# Editing a nanobody against a GIY-YIG nuclease family protein

The binder covers a largely hydrophobic surface made of strands, neighbouring helices and a few polar loop residues. This surface belongs to a GIY-YIG nuclease family protein from Bacteroidota, and the binder is a nanobody (VHH) of 113 residues. All structures and binding effects described here, however plausible, are computed and have not been measured.

Target sequence: MKQEFVVYILYSVKNKKTYVGITNNLIERFKSHNERGHGWTQKYRPWIVVWVEFFQDKEKARKKERYFKSGSGHYAKIKIIHDFLQTSGSYSSDS

Starting nanobody: EVQLVESGGGVVQPGGSLRLSCVASRIGYNIEIAAWYRQTPGNQRDWLATILSAGITNYADSVKGRFTVSRDNAKNTVYLQMNSLRPEDTALYYCRDVLKQYWGQGTLVTVSS

Modelled complex:
């Protein structure tokens, strides 16, 4: 049976931190980052999801994760975060 | 309990276009991360596209350039615009709320000459 791998990016608005991860269970992993876990990301809660990309091939997912962690992927992350903040700010001003 | 409701499926000729919609059954419910999947008989559901509430999108290679996911946050509605449809796109199409484990019942798209 095919397995689903997820590459995701988290952003901490309060702390201006990013986290790139890979998982086969995004819901449990997100809870670990925001609620139950004891790792590095615990320090910078709360986290929001700003990128989700699904793969059936683990190697392709790992390649995408490495890209986001690389120098050339750095600009892609910055653009993702800037686009998120501009859109979220726009909708916030409407309320 | 919240249900997602897909609509817009139908029969179309190869090369044609369809626009699918997905809404939550509860008024005011916000689908934070929406994804579209499709399923053919005897197979697992295949991921097609994802859109976040901020409008960030990404696509599976198999549909990139032909399908566009979008959303209207004021209407709390997510769309899948499907262009240049092929017989291989015939499937039951599902909307998913990725962070809440909610799925729709599906809308059937049939592409045949």
């Amino acid at each position: 049976m095919k397995q689903e791998f997820v590459v995701y990016i988290l952003y901490s608005v309060k702390n201006k931190k990013t986290y790139v991860g890979i998982t086969n269970n995004l819901i449990e992993r997100f809870k670990s980052h925001n609620e139950r876990g004891h790792g590095w990301t615990q320090k910078y809660r709360p986290w929001i999801v700003v990128w989700v990309e699904f793969f059936q091939d683990k190697e392709k997912a790992r390649k995408k994760e490495r890209y986001f962690k690389s120098g050339s992927g750095h600009y892609a992350k910055i653009k993702i975060i800037h686009d998120f903040l501009q859109t979220s700010g726009s909708y916030s001003s409407d309320s | 309990e919240v249900q997602l409701v897909e609509s817009g499926g139908g029969v179309v000729q190869p090369g044609g276009s369809l626009r699918l919609s997905c809404v939550a059954s509860r008024i005011g419910y916000n689908i934070e991360i929406a994804a579209w999947y499709r399923q053919t008989p005897g197979n697992q559901r295949d991921w097609l596209a994802t859109i976040l509430s901020a409008g960030i999108t990404n696509y599976a290679d198999s549909v990139k350039g032909r399908f566009t996911v979008s959303r209207d946050n004021a209407k709390n509605t997510v769309y899948l615009q499907m262009n240049s449809l092929r017989p291989e796109d015939t499937a039951l199409y599902y909307c998913r709320d990725v962070l809440k484990q909610y799925w729709g019942q599906g809308t059937l798209v049939t592409v045949s000459s």

Numbering runs sequentially along each chain and follows no antibody scheme. At the start, the binder's I33 in CDR1 and L52 and N58 in CDR2 lie against the target strand from V49 to V52, while A54 and I56 touch the target's helical F84. In CDR3, V98, L99 and Q101 meet the target's F54, L26 and I27, respectively, and R96 pairs with its E4. The binder's framework adds W47 against the target's F54, and Y37 and D46 near the target's N-terminus. Every edit is in the binder.

1. L52E/L99H is predicted to weaken binding greatly. In the starting design, L52 in CDR2 rests on the target's V49 and V50, and L99 in CDR3 on its L26. The variant has no reliable modelled pose. Placing a charge and a polar ring against these hydrophobic patches is probably costly, although the two effects cannot be separated.

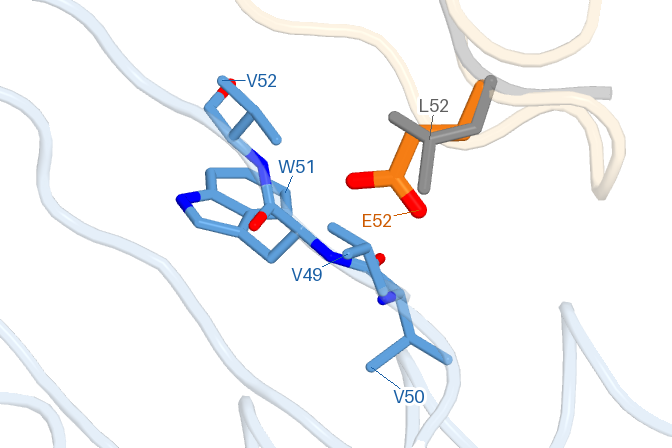
L52E, laid onto the earlier pose beside target V49, V50, W51 and V52, with the old side chain gray, the new one orange and target residues blue. The close-ups each come from a single predicted structure, whose polar contacts are dashed; the text follows the consensus of the predictions, so the two can differ.

2. With N30I/N58T, predicted affinity increases. Position 30 in CDR1 has no consistent contact with the target as either residue. In CDR2, T58 does what N58 did, packing against the target's W51 and hydrogen bonding to the backbone of V52. Threonine may hold that arrangement more rigidly, but the contacts do not explain the gain or show which edit supplies it. This variant becomes the best design so far.

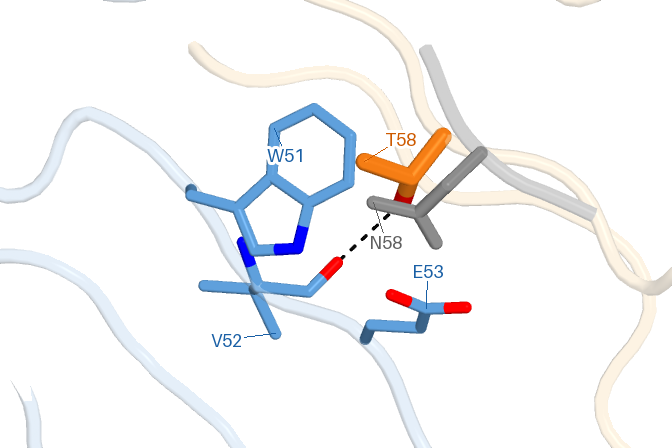
N58T beside target W51, V52 and E53.

3. T58Q/K100I sharply reduces predicted binding. The edits replace T58, with its bond to the target backbone, and K100 in CDR3, which only grazes the target's I27. No dependable pose emerges. Glutamine can form hydrogen bonds but may be too long for this one, and a cost from I100 is also possible. Neither edit is kept.

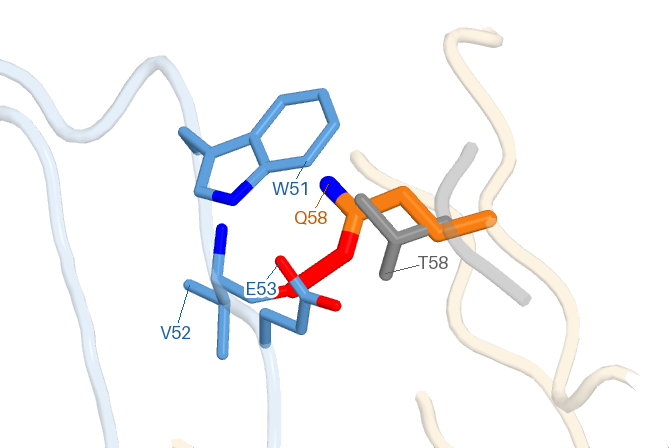
T58Q beside target W51, V52 and E53.

4. For T58F/L99V, predicted affinity decreases steeply. Phenylalanine puts a large ring with no hydrogen-bonding group where T58 met the target's W51 and V52, while valine shortens the side chain that reached its L26. The modelled pose is too uncertain to show new contacts, and either edit could be responsible. Both are dropped.

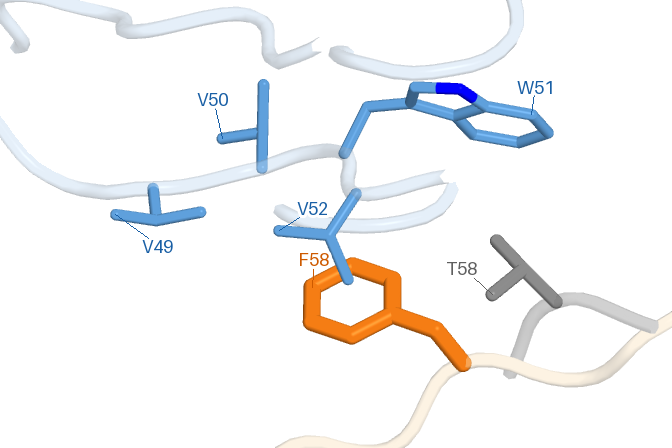
T58F beside target V49, V50, W51 and V52.

5. A54S leaves predicted binding essentially unchanged. A54 in CDR2 packs against the target's F84 and makes a backbone hydrogen bond to T87. Serine keeps the packing, but the bond is no longer seen. The position appears to tolerate either small residue, and alanine stays.

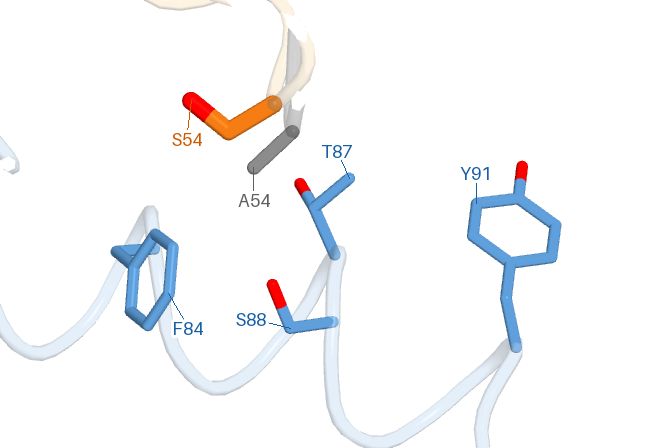
A54S beside target F84, T87, S88 and Y91.

6. I56T is predicted to strengthen binding. In the best design so far, I56 in CDR2 touches the target's V50 and F84, whereas T56 lies against W51. The smaller, more polar side chain may fit better beside the indole ring, which T58 also touches. The edit is carried forward, showing that less hydrophobic bulk can be favored even on a hydrophobic surface.

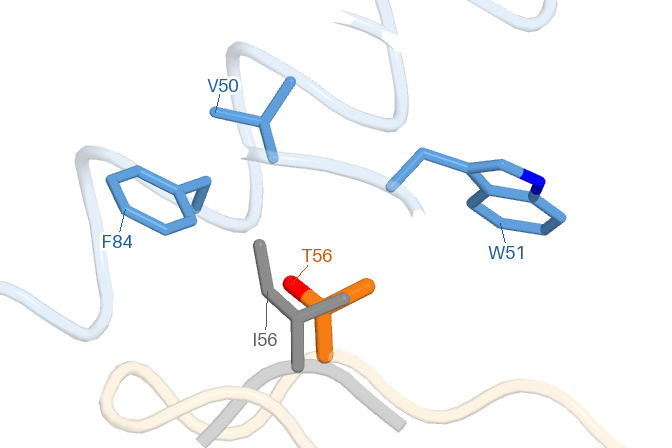
I56T beside target V50, W51 and F84.

7. Predicted binding is reduced by T50I/L52I, both in CDR2. T50 touches the target's V52, and I50 extends to F54 as well. Position 52 shifts from the target's V49, V50 and V52 to V50 and W51, and the binder's W47 loses contact with target E53. Isoleucine branches closer to the backbone than leucine, so the pair may disturb the fit along the strand despite the added hydrophobicity. T50 and L52 remain.

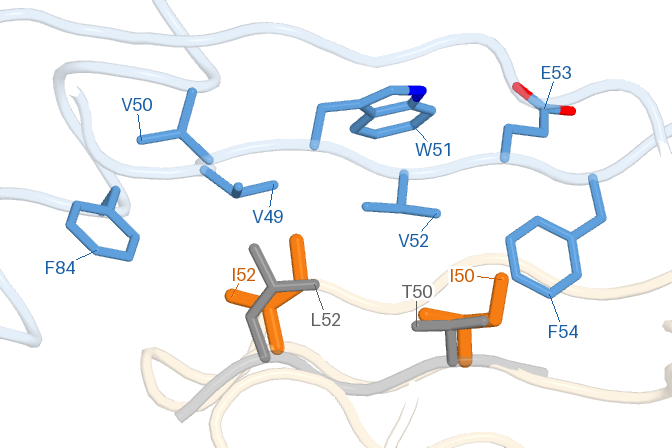
T50I/L52I beside target V49 to F54 and F84.

8. S53F makes no appreciable difference to predicted affinity. S53 in CDR2 hydrogen bonds to Y91, near the target's C-terminus, and F53 packs against the same residue. A tyrosine offers both a hydroxyl and a ring, so one interaction may simply substitute for the other. Serine is retained.

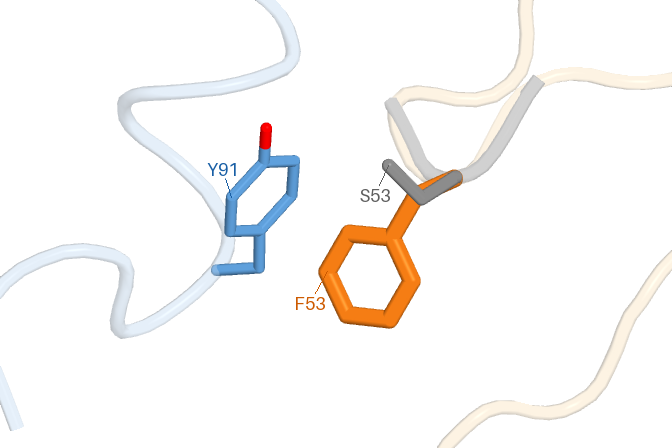
S53F beside target Y91.

9. With L99V alone, predicted affinity decreases. The shorter side chain leaves the target's L26 and touches I27. Elsewhere, the binder's I33 loses the target's V49 and V52, and Q101 loses I27, while framework R45 gains a backbone hydrogen bond to target Q56. These scattered changes suggest that leucine's reach helps seat the whole binder, and L99 stays.

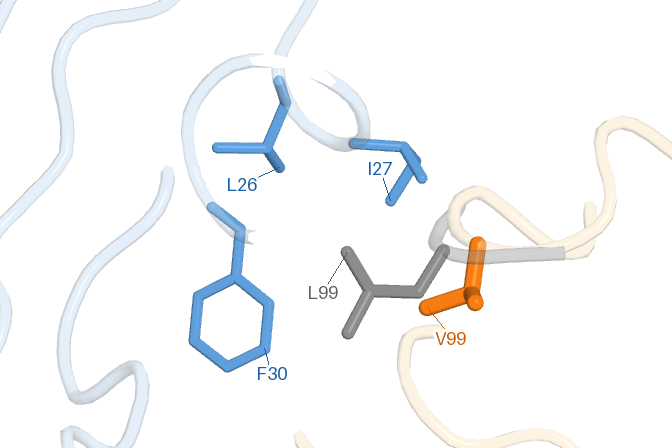
L99V beside target L26, I27 and F30.

10. R96K/Q101N, both in CDR3, improves predicted binding. R96 forms a salt bridge with the target's E4, but K96 has no lasting contact with the target. Q101 packs against the target's I27, which the shorter N101 only brushes. Lost contacts do not explain a gain, and neither edit can be credited alone, but the salt bridge is evidently dispensable here. Both edits join the best design so far.

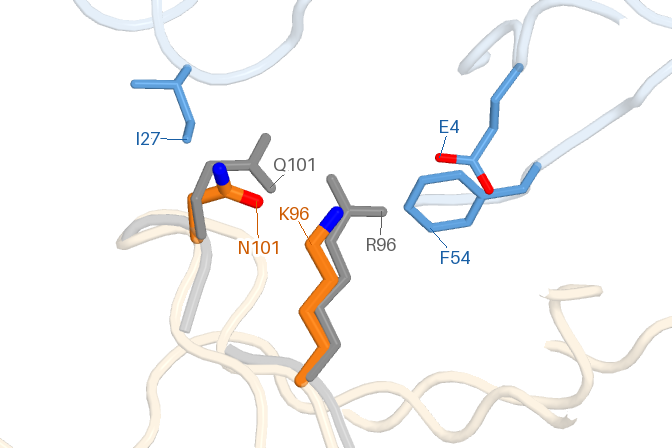
R96K/Q101N beside target E4, I27 and F54.

11. A34V/K96R is predicted to weaken binding substantially. Arginine restores the salt bridge to the target's E4, while position 34 in CDR1 makes no regular target contact as alanine or valine. The larger valine might crowd the nanobody's own fold, though its effect is not isolated. Regaining the ion pair is not enough to make this combination favorable, so A34 and K96 remain.

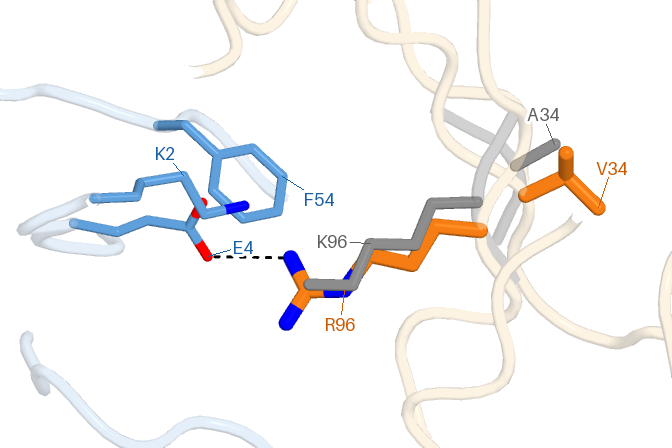
A34V/K96R beside target K2, E4 and F54.

12. T58V causes a large decrease in predicted affinity. Valine has nearly the shape of threonine and keeps its packing against the target's W51 and E53, but has a methyl in place of the hydroxyl. The hydrogen bond to the backbone of target V52 disappears, and the binder's T56 loses contact with W51. This single edit strongly suggests that the hydroxyl secures CDR2 to the strand. T58 is kept.

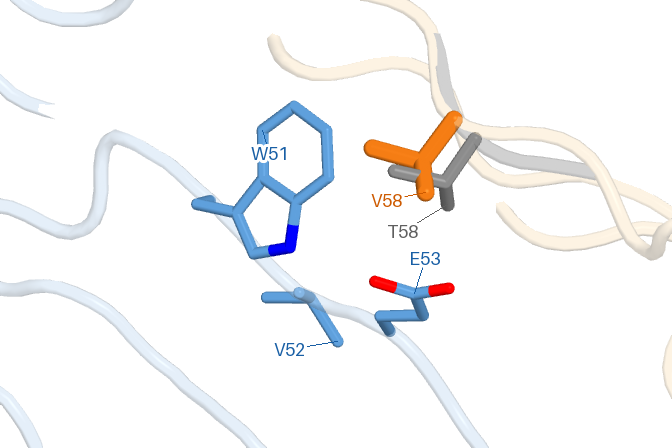
T58V beside target W51, V52 and E53.

13. With T58V/N101Y, predicted binding is greatly reduced. Y101 goes well beyond the light touch of N101, packing against the target's I27 and hydrogen bonding to N25, and framework Q44 gains contact with target K2. However, V58 again lacks the bond to the target backbone, and T56 again leaves W51. The new contacts apparently cannot offset those losses. The variant is set aside, and the value of Y101 alone remains unknown.

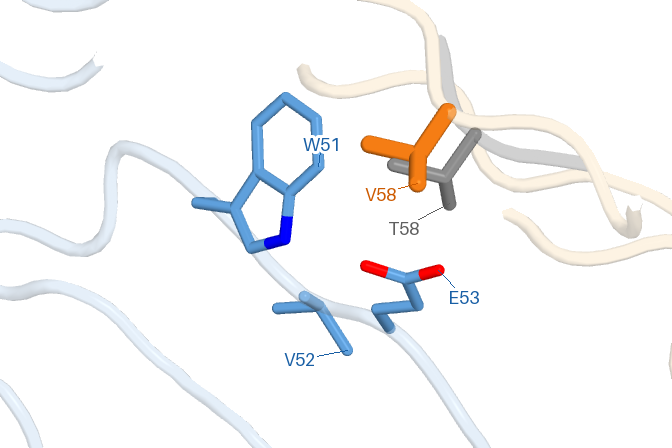
T58V, from the T58V/N101Y variant, beside target W51, V52 and E53.

14. V98L/L99F is predicted to weaken binding markedly. L98 touches the target's F54, as V98 does. F99 keeps leucine's contacts with the target's L26 and F30 and also reaches V49. Meanwhile, the binder's I33 no longer packs against target V52, nor Y37 against target E4. The bulkier CDR3 may push neighbouring parts of the binder out of position, and neither edit is adopted.

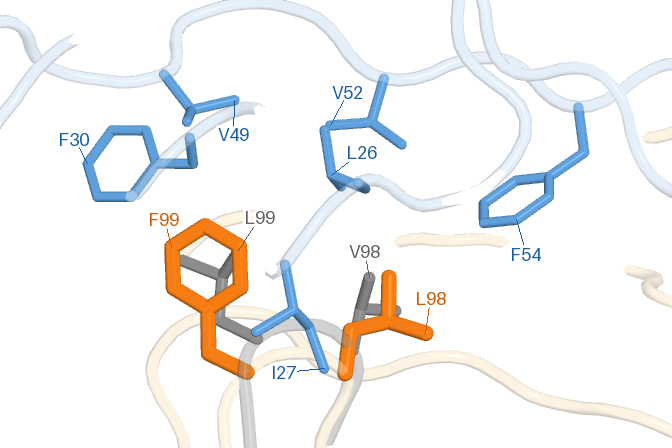
V98L/L99F beside target L26, I27, F30, V49, V52 and F54.

15. For T50I/L99T, predicted affinity falls sharply. T50 makes only marginal contact with the target's V52 and F54, whereas L99 packs against its L26 and F30. The variant cannot be placed on the target with confidence. A short, polar threonine probably suits the helical patch poorly, consistent with the result for valine, though I50 may contribute too. Both edits are discarded.

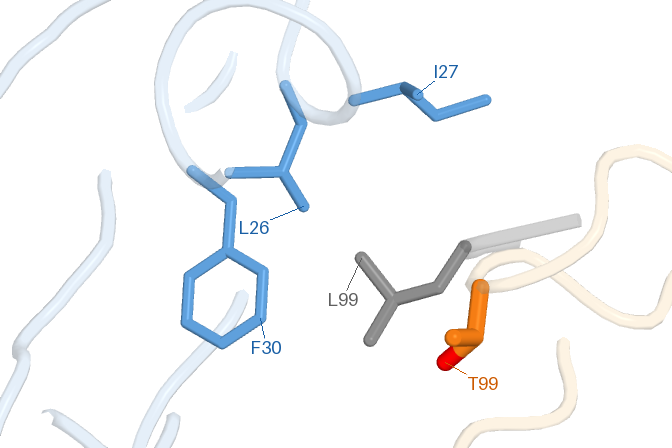
L99T, laid onto the earlier pose beside target L26, I27 and F30.

16. T58M/V98I greatly reduces predicted binding. M58 packs against the target's W51 and V52 but gives up the E53 contact and the backbone hydrogen bond. I98 still touches the target's F54, and the binder's L52 loses target V49. The missing hydrogen bond is a likely cause, as with T58V, but I98 cannot be excluded. The best design so far stands.

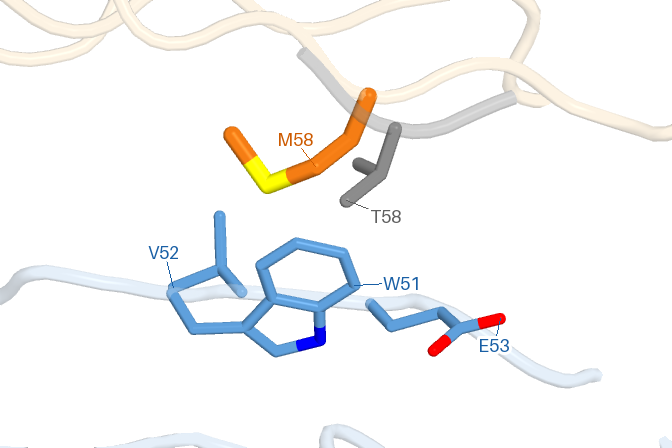
T58M beside target W51, V52 and E53.

The best design overall is variant 10, which carries N30I/I56T/N58T/R96K/Q101N. Its predicted binding is much stronger than that of the starting nanobody, and its modelled interface is moderately confident.

Final nanobody: EVQLVESGGGVVQPGGSLRLSCVASRIGYIIEIAAWYRQTPGNQRDWLATILSAGTTTYADSVKGRFTVSRDNAKNTVYLQMNSLRPEDTALYYCKDVLKNYWGQGTLVTVSS

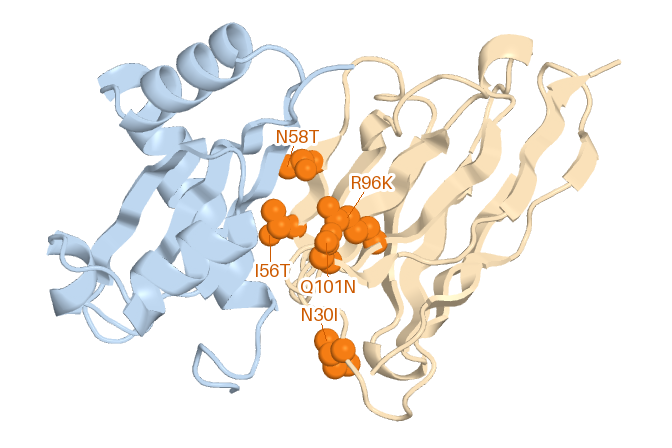
The whole final complex, with the target pale blue, the binder pale orange and the side chains that differ from the start shown as orange spheres.

On this target, the predictions favor close hydrophobic packing along the V49 to F54 strand, secured by a hydrogen bond to the backbone of V52. Binder position 58 supplies that bond and needs a short polar side chain, with threonine in the best design. Threonine is also favored at binder position 56, beside the target's W51. The binder's I33, W47, L52 and V98 cover the strand's hydrophobic side chains, and leucine at 99 suits the target's L26 and F30. A small residue at binder position 54 serves against the target's F84, and the binder's Y37 and D46 hydrogen bond to target E4 and Q56. Position 53 accepts serine or phenylalanine, and a salt bridge from position 96 is not required.

The predictions argue against nonpolar residues at binder position 58 and against shortening L99. Less certainly, because these edits came in pairs, they also disfavor a long side chain at 58, a charge at 52, a polar residue at 99, and extra bulk at 34, 50, 98 or 99.